Side-chain edits in a nanobody against a DUF5071 protein

A helical glutamate, flanked by tryptophans, marked the site where a nanobody was modeled on a DUF5071 domain-containing protein from Pseudomonadota. All structures and effects on binding were computed, and none was tested experimentally.

Target sequence: MRSDLAALLPKDKMDTERAKAIIALNHAEVEPLLPALLEWMQDINWPVAQVLQPFLARVGRPLAPHVRNVLETDDDVWKGWVLRHIVAESPELQAMLGGDIERLANHPTPGERAEELDILAKELLA

Starting nanobody: QVQLVESGGGLVQAGGSLRLSCAASGFTFEIYPMYWYRQAPGKEREWVAAIQPVLGNTRYADSVKGRFTISRDNAKNTVYLQMNSLKPEDTAVYYCNVQVYGFYGETTNYWGQGTQVTVSA

Here is the predicted structure of the unmutated complex.
């Protein structure tokens, strides 16, 4: 693990140069950064989110625990961006997160329902 | 050698306040989400609060929303839990937690020793 991992992170939502540098790294080097990288998926319209989204959608299994952590938050908009733009494009994450997706489909919180995450989850299960 | 050391617990009367601290070492603190959990006697450990490392988003269990505030100081490798308007049902051992990531989805949960919070009626 690199000793200077925090220095690799984008400095703000506009720092696409660091985002581009991160997605060019070896995937094993990036794995400790994955939860921090998911924070930039809080709004898909951020320039950093646009750079990171295709990379994160291809990570697969290593991303699963971090997506689960996002789904356990109260930030229902963040959950929605991650589901629509990462999980929906990753059959591996869909398989690993099956129980979490079923919970969203069948037992959504009021906020999750307001963001239509139950509808999205049912589509993912189909 | 991940270490988490909680402090700040104690005995307080209902309606009072306490501030818990968790000093962290042995990992790159500023890139990991940090969590507080608690365990009351005879109950399972339950999640209380979480804070994200970069943008600082916070989340709380319904039972503590509006009364507890989680914060972090990345320069000091420390996470805090400010507990206000304490109730007897908040009595528990409070634990700091981090999930440290390895290769290909491997993760290890680390827990501190816990700090006792007792709220008297």
């Amino acid at each position: 693990m690199r000793s200077d991992l925090a220095a690799l992170l984008p400095k703000d939502k506009m720092d696409t140069e660091r985002a581009k540098a991160i997605i060019a790294l070896n995937h094993a080097e990036v794995e400790p950064l994955l939860p921090a990288l998911l924070e930039w998926m809080q709004d898909i319209n951020w320039p950093v989110a646009q750079v990171l989204q295709p990379f994160l959608a291809r990570v697969g299994r290593p991303l699963a625990p971090h997506v689960r952590n996002v789904l356990e938050t109260d930030d229902d908009v963040w959950k929605g961006w991650v589901l629509r733009h990462i999980v929906a494009e990753s059959p591996e994450l869909q398989a690993m997160l099956g129980g979490d997706i079923e919970r969203l489909a069948n037992h959504p919180t009021p906020g999750e329902r307001a963001e239509e995450l139950d509808i999205l989850a049912k589509e993912l299960l189909a | 050698q991940v270490q988490l050391v909680e402090s700040g617990g104690g005995l307080v009367q209902a309606g009072g306040s306490l501030r818990l601290s968790c000093a962290a070492s042995g990992f790159t603190f500023e890139i990991y989400p940090m969590y507080w959990y608690r365990q009351a006697p005879g109950k399972e450990r339950e999640w209380v609060a979480a804070i994200q490392p970069v943008l600082g988003n916070t989340r709380y269990a319904d039972s503590v929303k509006g009364r507890f505030t989680i914060s972090r100081d990345n320069a000091k490798n420390t996470v805090y839990l400010q507990m206000n308007s304490l109730k007897p049902e908040d009595t528990a051992v409070y634990y700091c937690n981090v999930q440290v990531y390895g290769f290909y989805g491997e993760t290890t949960n680390y827990w501190g020793q816990g700090t006792q919070v007792t709220v008297s009626a």

With each chain numbered sequentially, that glutamate was target Glu39. It formed hydrogen bonds with the backbone of the binder's CDR2 loop at Val54 and Leu55. CDR1 lay against target Leu5, Ala6, Pro32, Leu33 and Pro35, while CDR3 extended toward target Ala28, Glu31 and His66. Each binder mutant was made from the incumbent, the best design up to that point, and compared with it.

I31W in CDR1 and Y104N in CDR3 together gave a large predicted loss. Binder Ile31 had nestled among target Leu5, Ala6, Pro32 and Leu33, and binder Tyr104 had made a backbone hydrogen bond to target Glu31. The mutant could not be placed reliably. Tryptophan may have been too bulky for that nonpolar patch, although the edits were not separated.

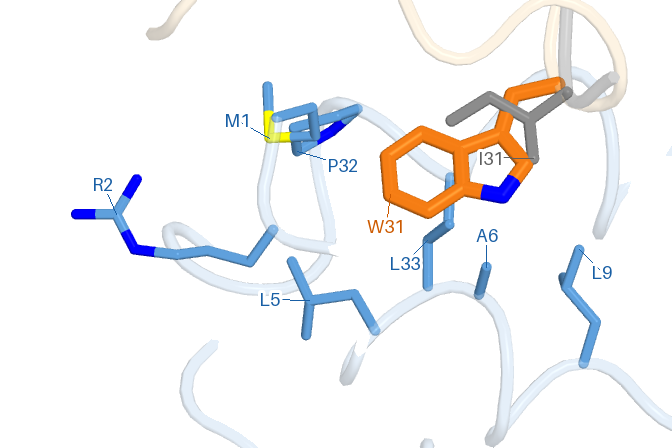
I31W with target Leu5, Ala6, Pro32 and Leu33, showing the old side chain in gray, the new in orange and target residues in blue. The close-ups each come from a single predicted structure, whose polar contacts are dashed; the discussion ignores those that don't recur across predictions.

With P33E in CDR1, R59Q in CDR2 and Y101D in CDR3, computed binding went down sharply. Binder Pro33 had touched target Pro35, binder Arg59 had met target Thr73 and Asp74, and binder Tyr101 had covered target Pro32, Pro35 and His66. No dependable complex emerged. Burying new carboxylates against prolines was one plausible cost.

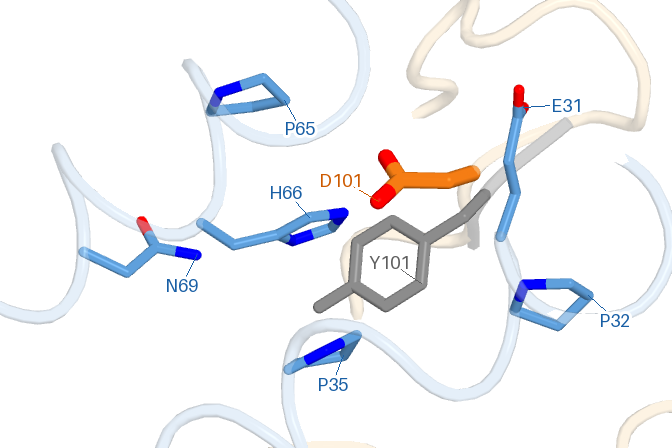
Y101D, laid onto the earlier design's pose, with target Pro32, Pro35 and His66.

Y32F in CDR1 produced a predicted gain and became the incumbent. Binder Tyr32 had only grazed target Met1 and Pro32, whereas phenylalanine rested against Pro32. Removing the hydroxyl probably let the aromatic ring settle closer to the proline's nonpolar surface.

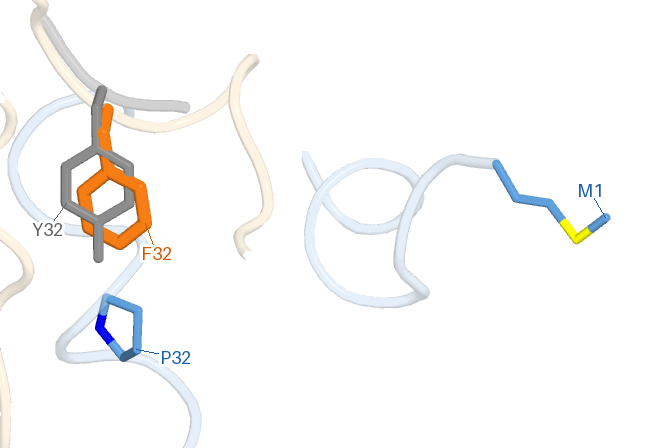
Y32F beside target Met1 and Pro32.

The CDR3 pair Y101F and G102N led to a large predicted loss. In the incumbent, Tyr101 lay against target Pro35 and His66, and binder Gly102 brushed target Glu31. The mutant's position was uncertain. Glycine permits backbone shapes that most residues resist, so its replacement may have disturbed the loop, but a cost from phenylalanine could not be excluded.

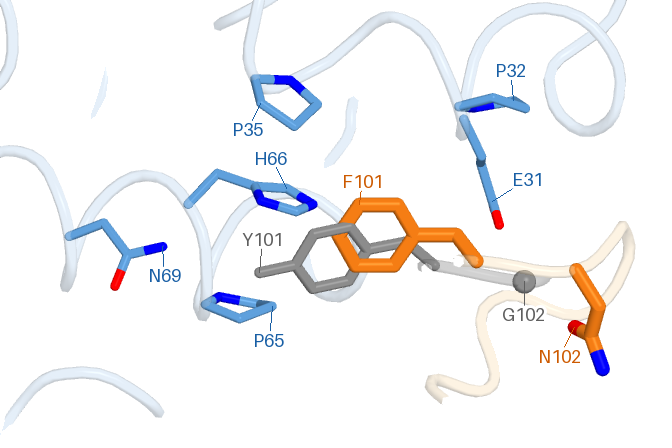
Y101F and G102N with target Glu31, Pro35 and His66.

Computed binding also fell steeply with V54K in CDR2 and G102V in CDR3. Binder Val54 had fitted against target Ala36, Glu39 and Trp40 while its backbone bonded to Glu39. Modeling yielded no convincing arrangement for the mutant. A long, charged lysine probably suited this compact site poorly, though the glycine near target Glu31 was again removed as well.

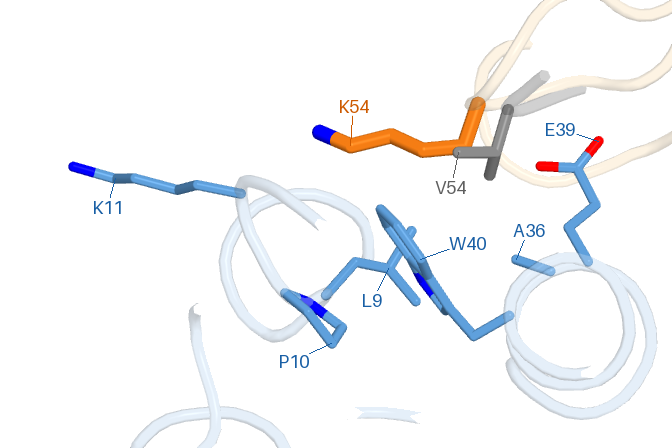
V54K among target Ala36, Glu39 and Trp40.

Y101T in CDR3 left computed binding about the same, and the incumbent stayed. Where tyrosine had contacted target Pro35 and His66, threonine contacted Pro32 and His66 and formed a hydrogen bond with the histidine. Elsewhere, binder Pro53 lost touch with target Ala36. The new bond may have offset the smaller surface, and an aromatic ring appeared dispensable here.

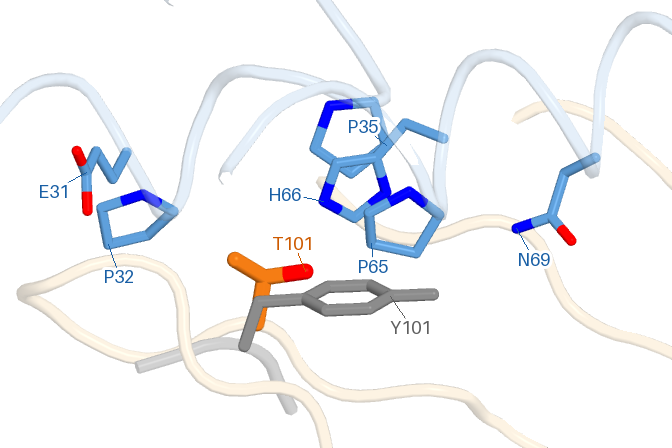
Y101T near target Pro32, Pro35 and His66.

A large predicted loss followed the single CDR2 edit L55Y. Binder Leu55 had sat against target Glu39, Trp40 and Trp46, with its backbone bonded to Glu39. The mutant found no reliable placement. The longer, rigid tyrosine probably could not fit beside the tryptophans while keeping the backbone within reach of the glutamate.

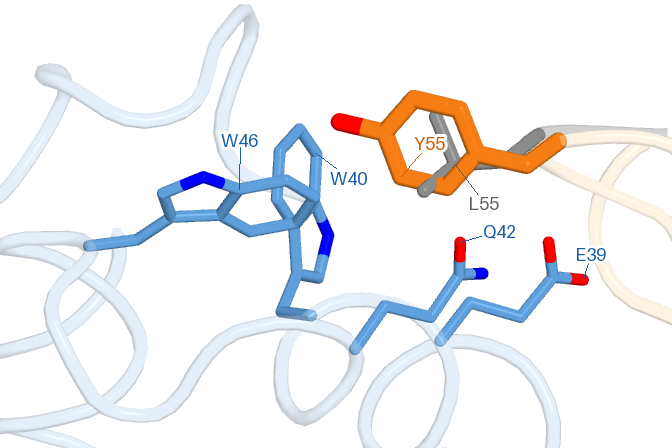
L55Y with target Glu39, Trp40, Gln42 and Trp46.

P53A in CDR2 lowered computed binding. Proline had leaned on target Ala36 and Glu39, and alanine exchanged that packing for a backbone hydrogen bond to Glu39. Binder Tyr101 also gained a bond to the backbone of target Pro62. However, binder Pro33 and Asn57 parted from target Pro35 and Trp78, respectively, and binder Arg59 lost a salt bridge with target Glu72. These scattered changes suggested that the rigid proline helped orient the wider interface.

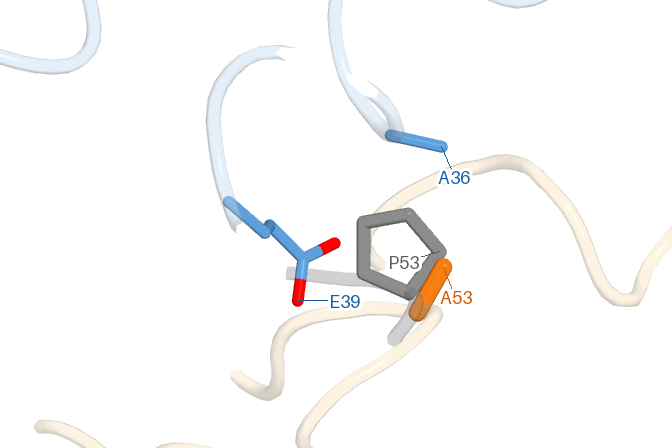
P53A next to target Ala36 and Glu39.

Combining T28I and E30S in CDR1 with N57T in CDR2 made little predicted difference, and the mutant was not kept. Binder Thr28 had skimmed target Ser3 and Ala6, whereas isoleucine packed against target Met1, Ser3 and Leu5. Binder Ser30 retained little of the glutamate's contact with target Ala6. Binder Thr57 still bonded to target Gln42 and touched Trp78, but lacked asparagine's hydrogen bond to target Asp75. The changes may have canceled out.

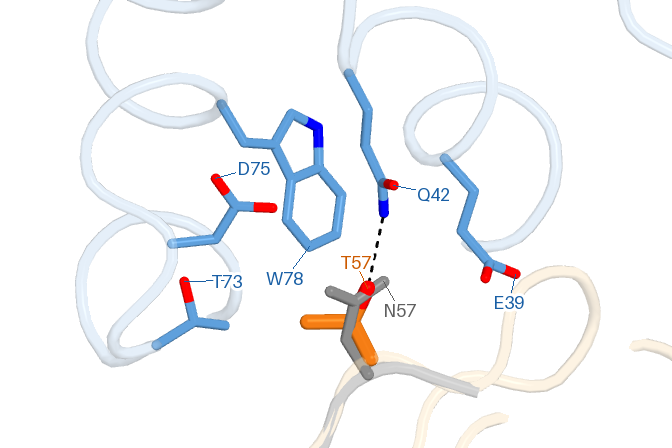
N57T with target Gln42, Asp75 and Trp78.

The CDR1 edits E30S, I31L and F32Y brought a predicted loss. Binder Leu31 reached target Leu9 but gave up target Pro32, the restored Tyr32 made no stable contact, and binder Ser30 hardly met target Ala6. Binder Arg59 exchanged its salt bridge to target Glu72 for contact with Asp74, and binder Pro33 and Asn57 again left target Pro35 and Trp78. Reduced packing around target Pro32 was a likely contributor.

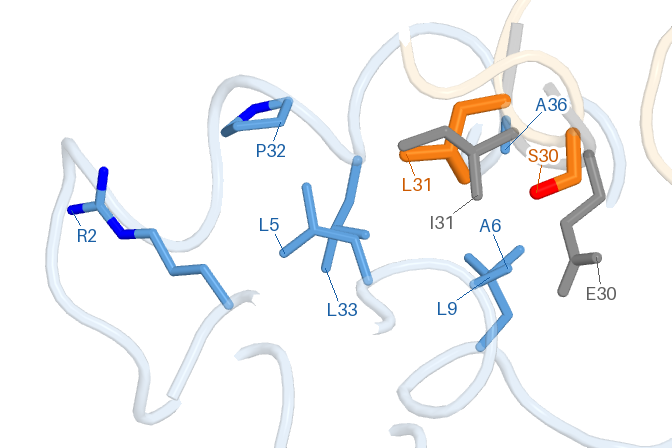
I31L and E30S with target Leu5, Ala6, Leu9, Pro32 and Leu33.

When F32Y in CDR1 was paired with L55D in CDR2, computed binding dropped far below the incumbent's. Binder Phe32 had touched target Pro32, and binder Leu55 had covered target Glu39, Trp40 and Trp46. The mutant's contacts could not be assigned with confidence. Aspartate would remove nonpolar surface and bring a negative charge beside target Glu39, probably compounding the cost of restoring tyrosine.

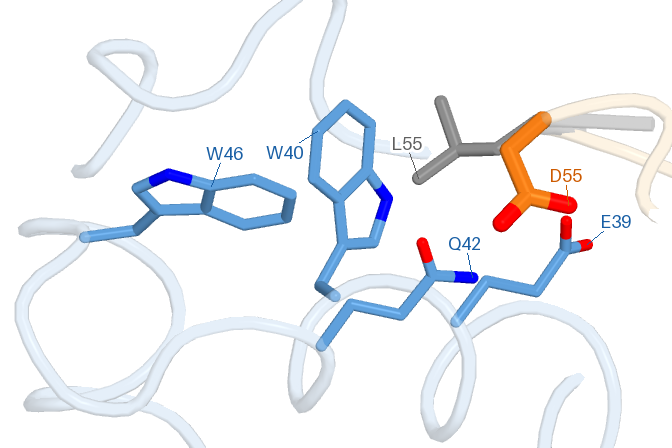
L55D, laid onto the earlier design's pose, with target Glu39, Trp40 and Trp46.

Computed binding went up with T28I and E30S in CDR1 plus F103M in CDR3, and all three edits were carried forward. Binder Ile28 replaced threonine's glancing contacts with packing against target Ser3 and Leu5, while binder Ser30 largely withdrew from target Ala6. Binder Met103 touched target Ala28, as phenylalanine had. Because the same CDR1 pair had been neutral alongside N57T, either methionine helped or N57T had masked a benefit.

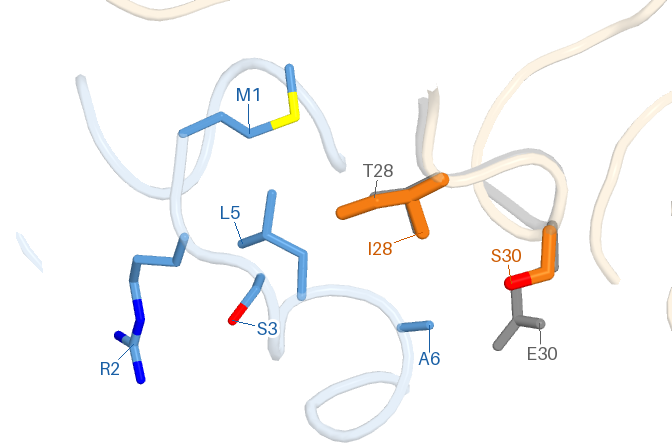
T28I and E30S near target Ser3, Leu5 and Ala6.

F32V in CDR1 with L55I in CDR2 resulted in a large predicted loss. The incumbent's Phe32 contacted target Met1 and Pro32, but valine held neither. Binder Ile55 preserved leucine's contacts with target Glu39, Trp40 and Trp46, including the backbone bond, although neighboring binder Val54 lost its packing against Glu39. Either the missing ring or the branching of isoleucine close to the backbone could have contributed.

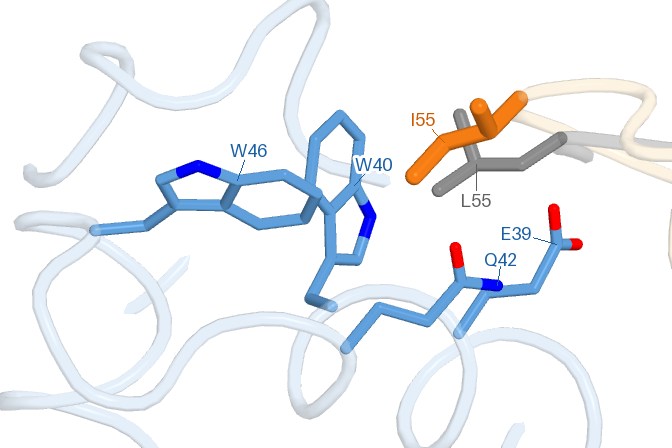
L55I beside target Glu39, Trp40 and Trp46.

P53L in CDR2 and Y101S in CDR3 sent computed binding down steeply. Binder Pro53 had adjoined target Ala36 and Glu39, and binder Tyr101 had adjoined target Pro35 and His66. The mutant had no well-defined position. Since alanine at 53 had been unfavorable and threonine at 101 tolerated, replacing the proline was the likelier cause, though serine was not tested alone.

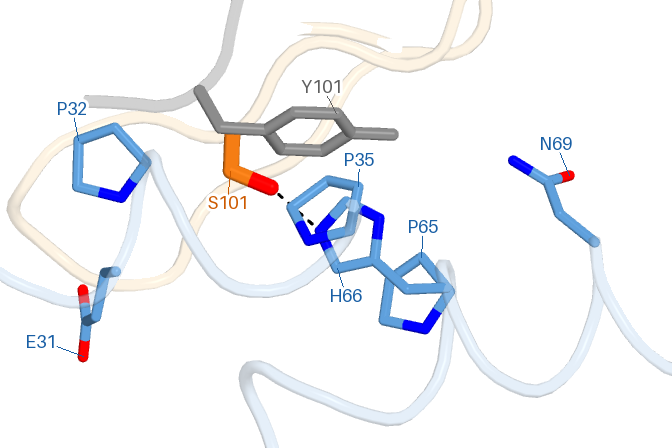
Y101S with target Pro35, Pro65 and His66.

The CDR3 edits E106D and T107V yielded a predicted gain, and this mutant became the incumbent. Neither position touched the target consistently before or after, but binder Tyr101 shifted from target Pro35 to Pro65. The contacts did not explain the gain, which may have reflected a change in loop shape.

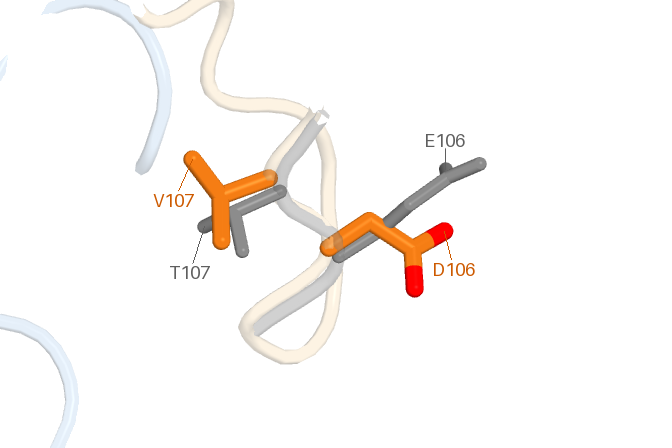
E106D and T107V, with no target residue close enough to be drawn.

That mutant was the best design overall, carrying T28I, E30S, Y32F, F103M, E106D and T107V. It showed a large predicted gain over the start, and its interface was modeled with confidence.

Final nanobody: QVQLVESGGGLVQAGGSLRLSCAASGFIFSIFPMYWYRQAPGKEREWVAAIQPVLGNTRYADSVKGRFTISRDNAKNTVYLQMNSLKPEDTAVYYCNVQVYGMYGDVTNYWGQGTQVTVSA

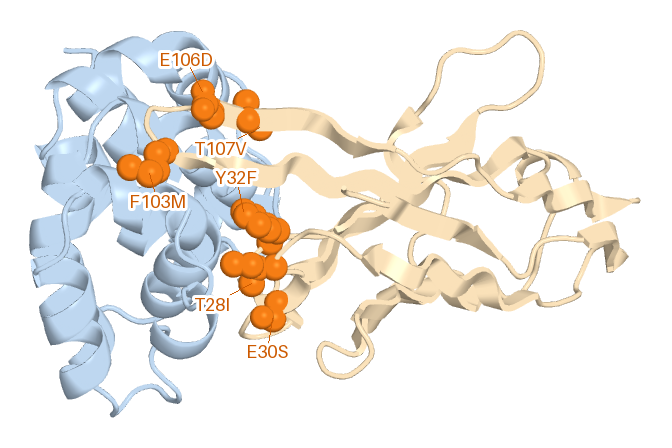
The final complex, with the target in pale blue, the binder in pale orange and side chains that differ from the start as orange spheres.

Taken together, the predictions favored a binder that presented the backbone of CDR2 residues 54 to 56 to target Glu39. That loop did best with a rigid Pro53, a compact nonpolar Val54, and Leu55 against target Trp40 and Trp46. In CDR1, they favored Ile31 and Phe32 around target Pro32, and accommodated Ile28 beside target Leu5. Polar contacts completed the interface, although their individual value was not isolated: binder Tyr35 and Asn57 bonded to target Asn69 and Gln42, and binder Arg59 and Lys65 paired with target Glu72 and Asp74. In CDR3, tyrosine or threonine served at 101 near target His66, Met103 covered target Ala28 and Glu29, and the backbone at 104 and 105 engaged target Glu31.

The predictions argued most directly against tyrosine at binder positions 32 and 55 and alanine at 53. Less certainly, because these edits came in combinations, they disfavored replacing binder Ile31 or Gly102, shrinking position 32, and introducing charge at 33, 54, 55 or 101.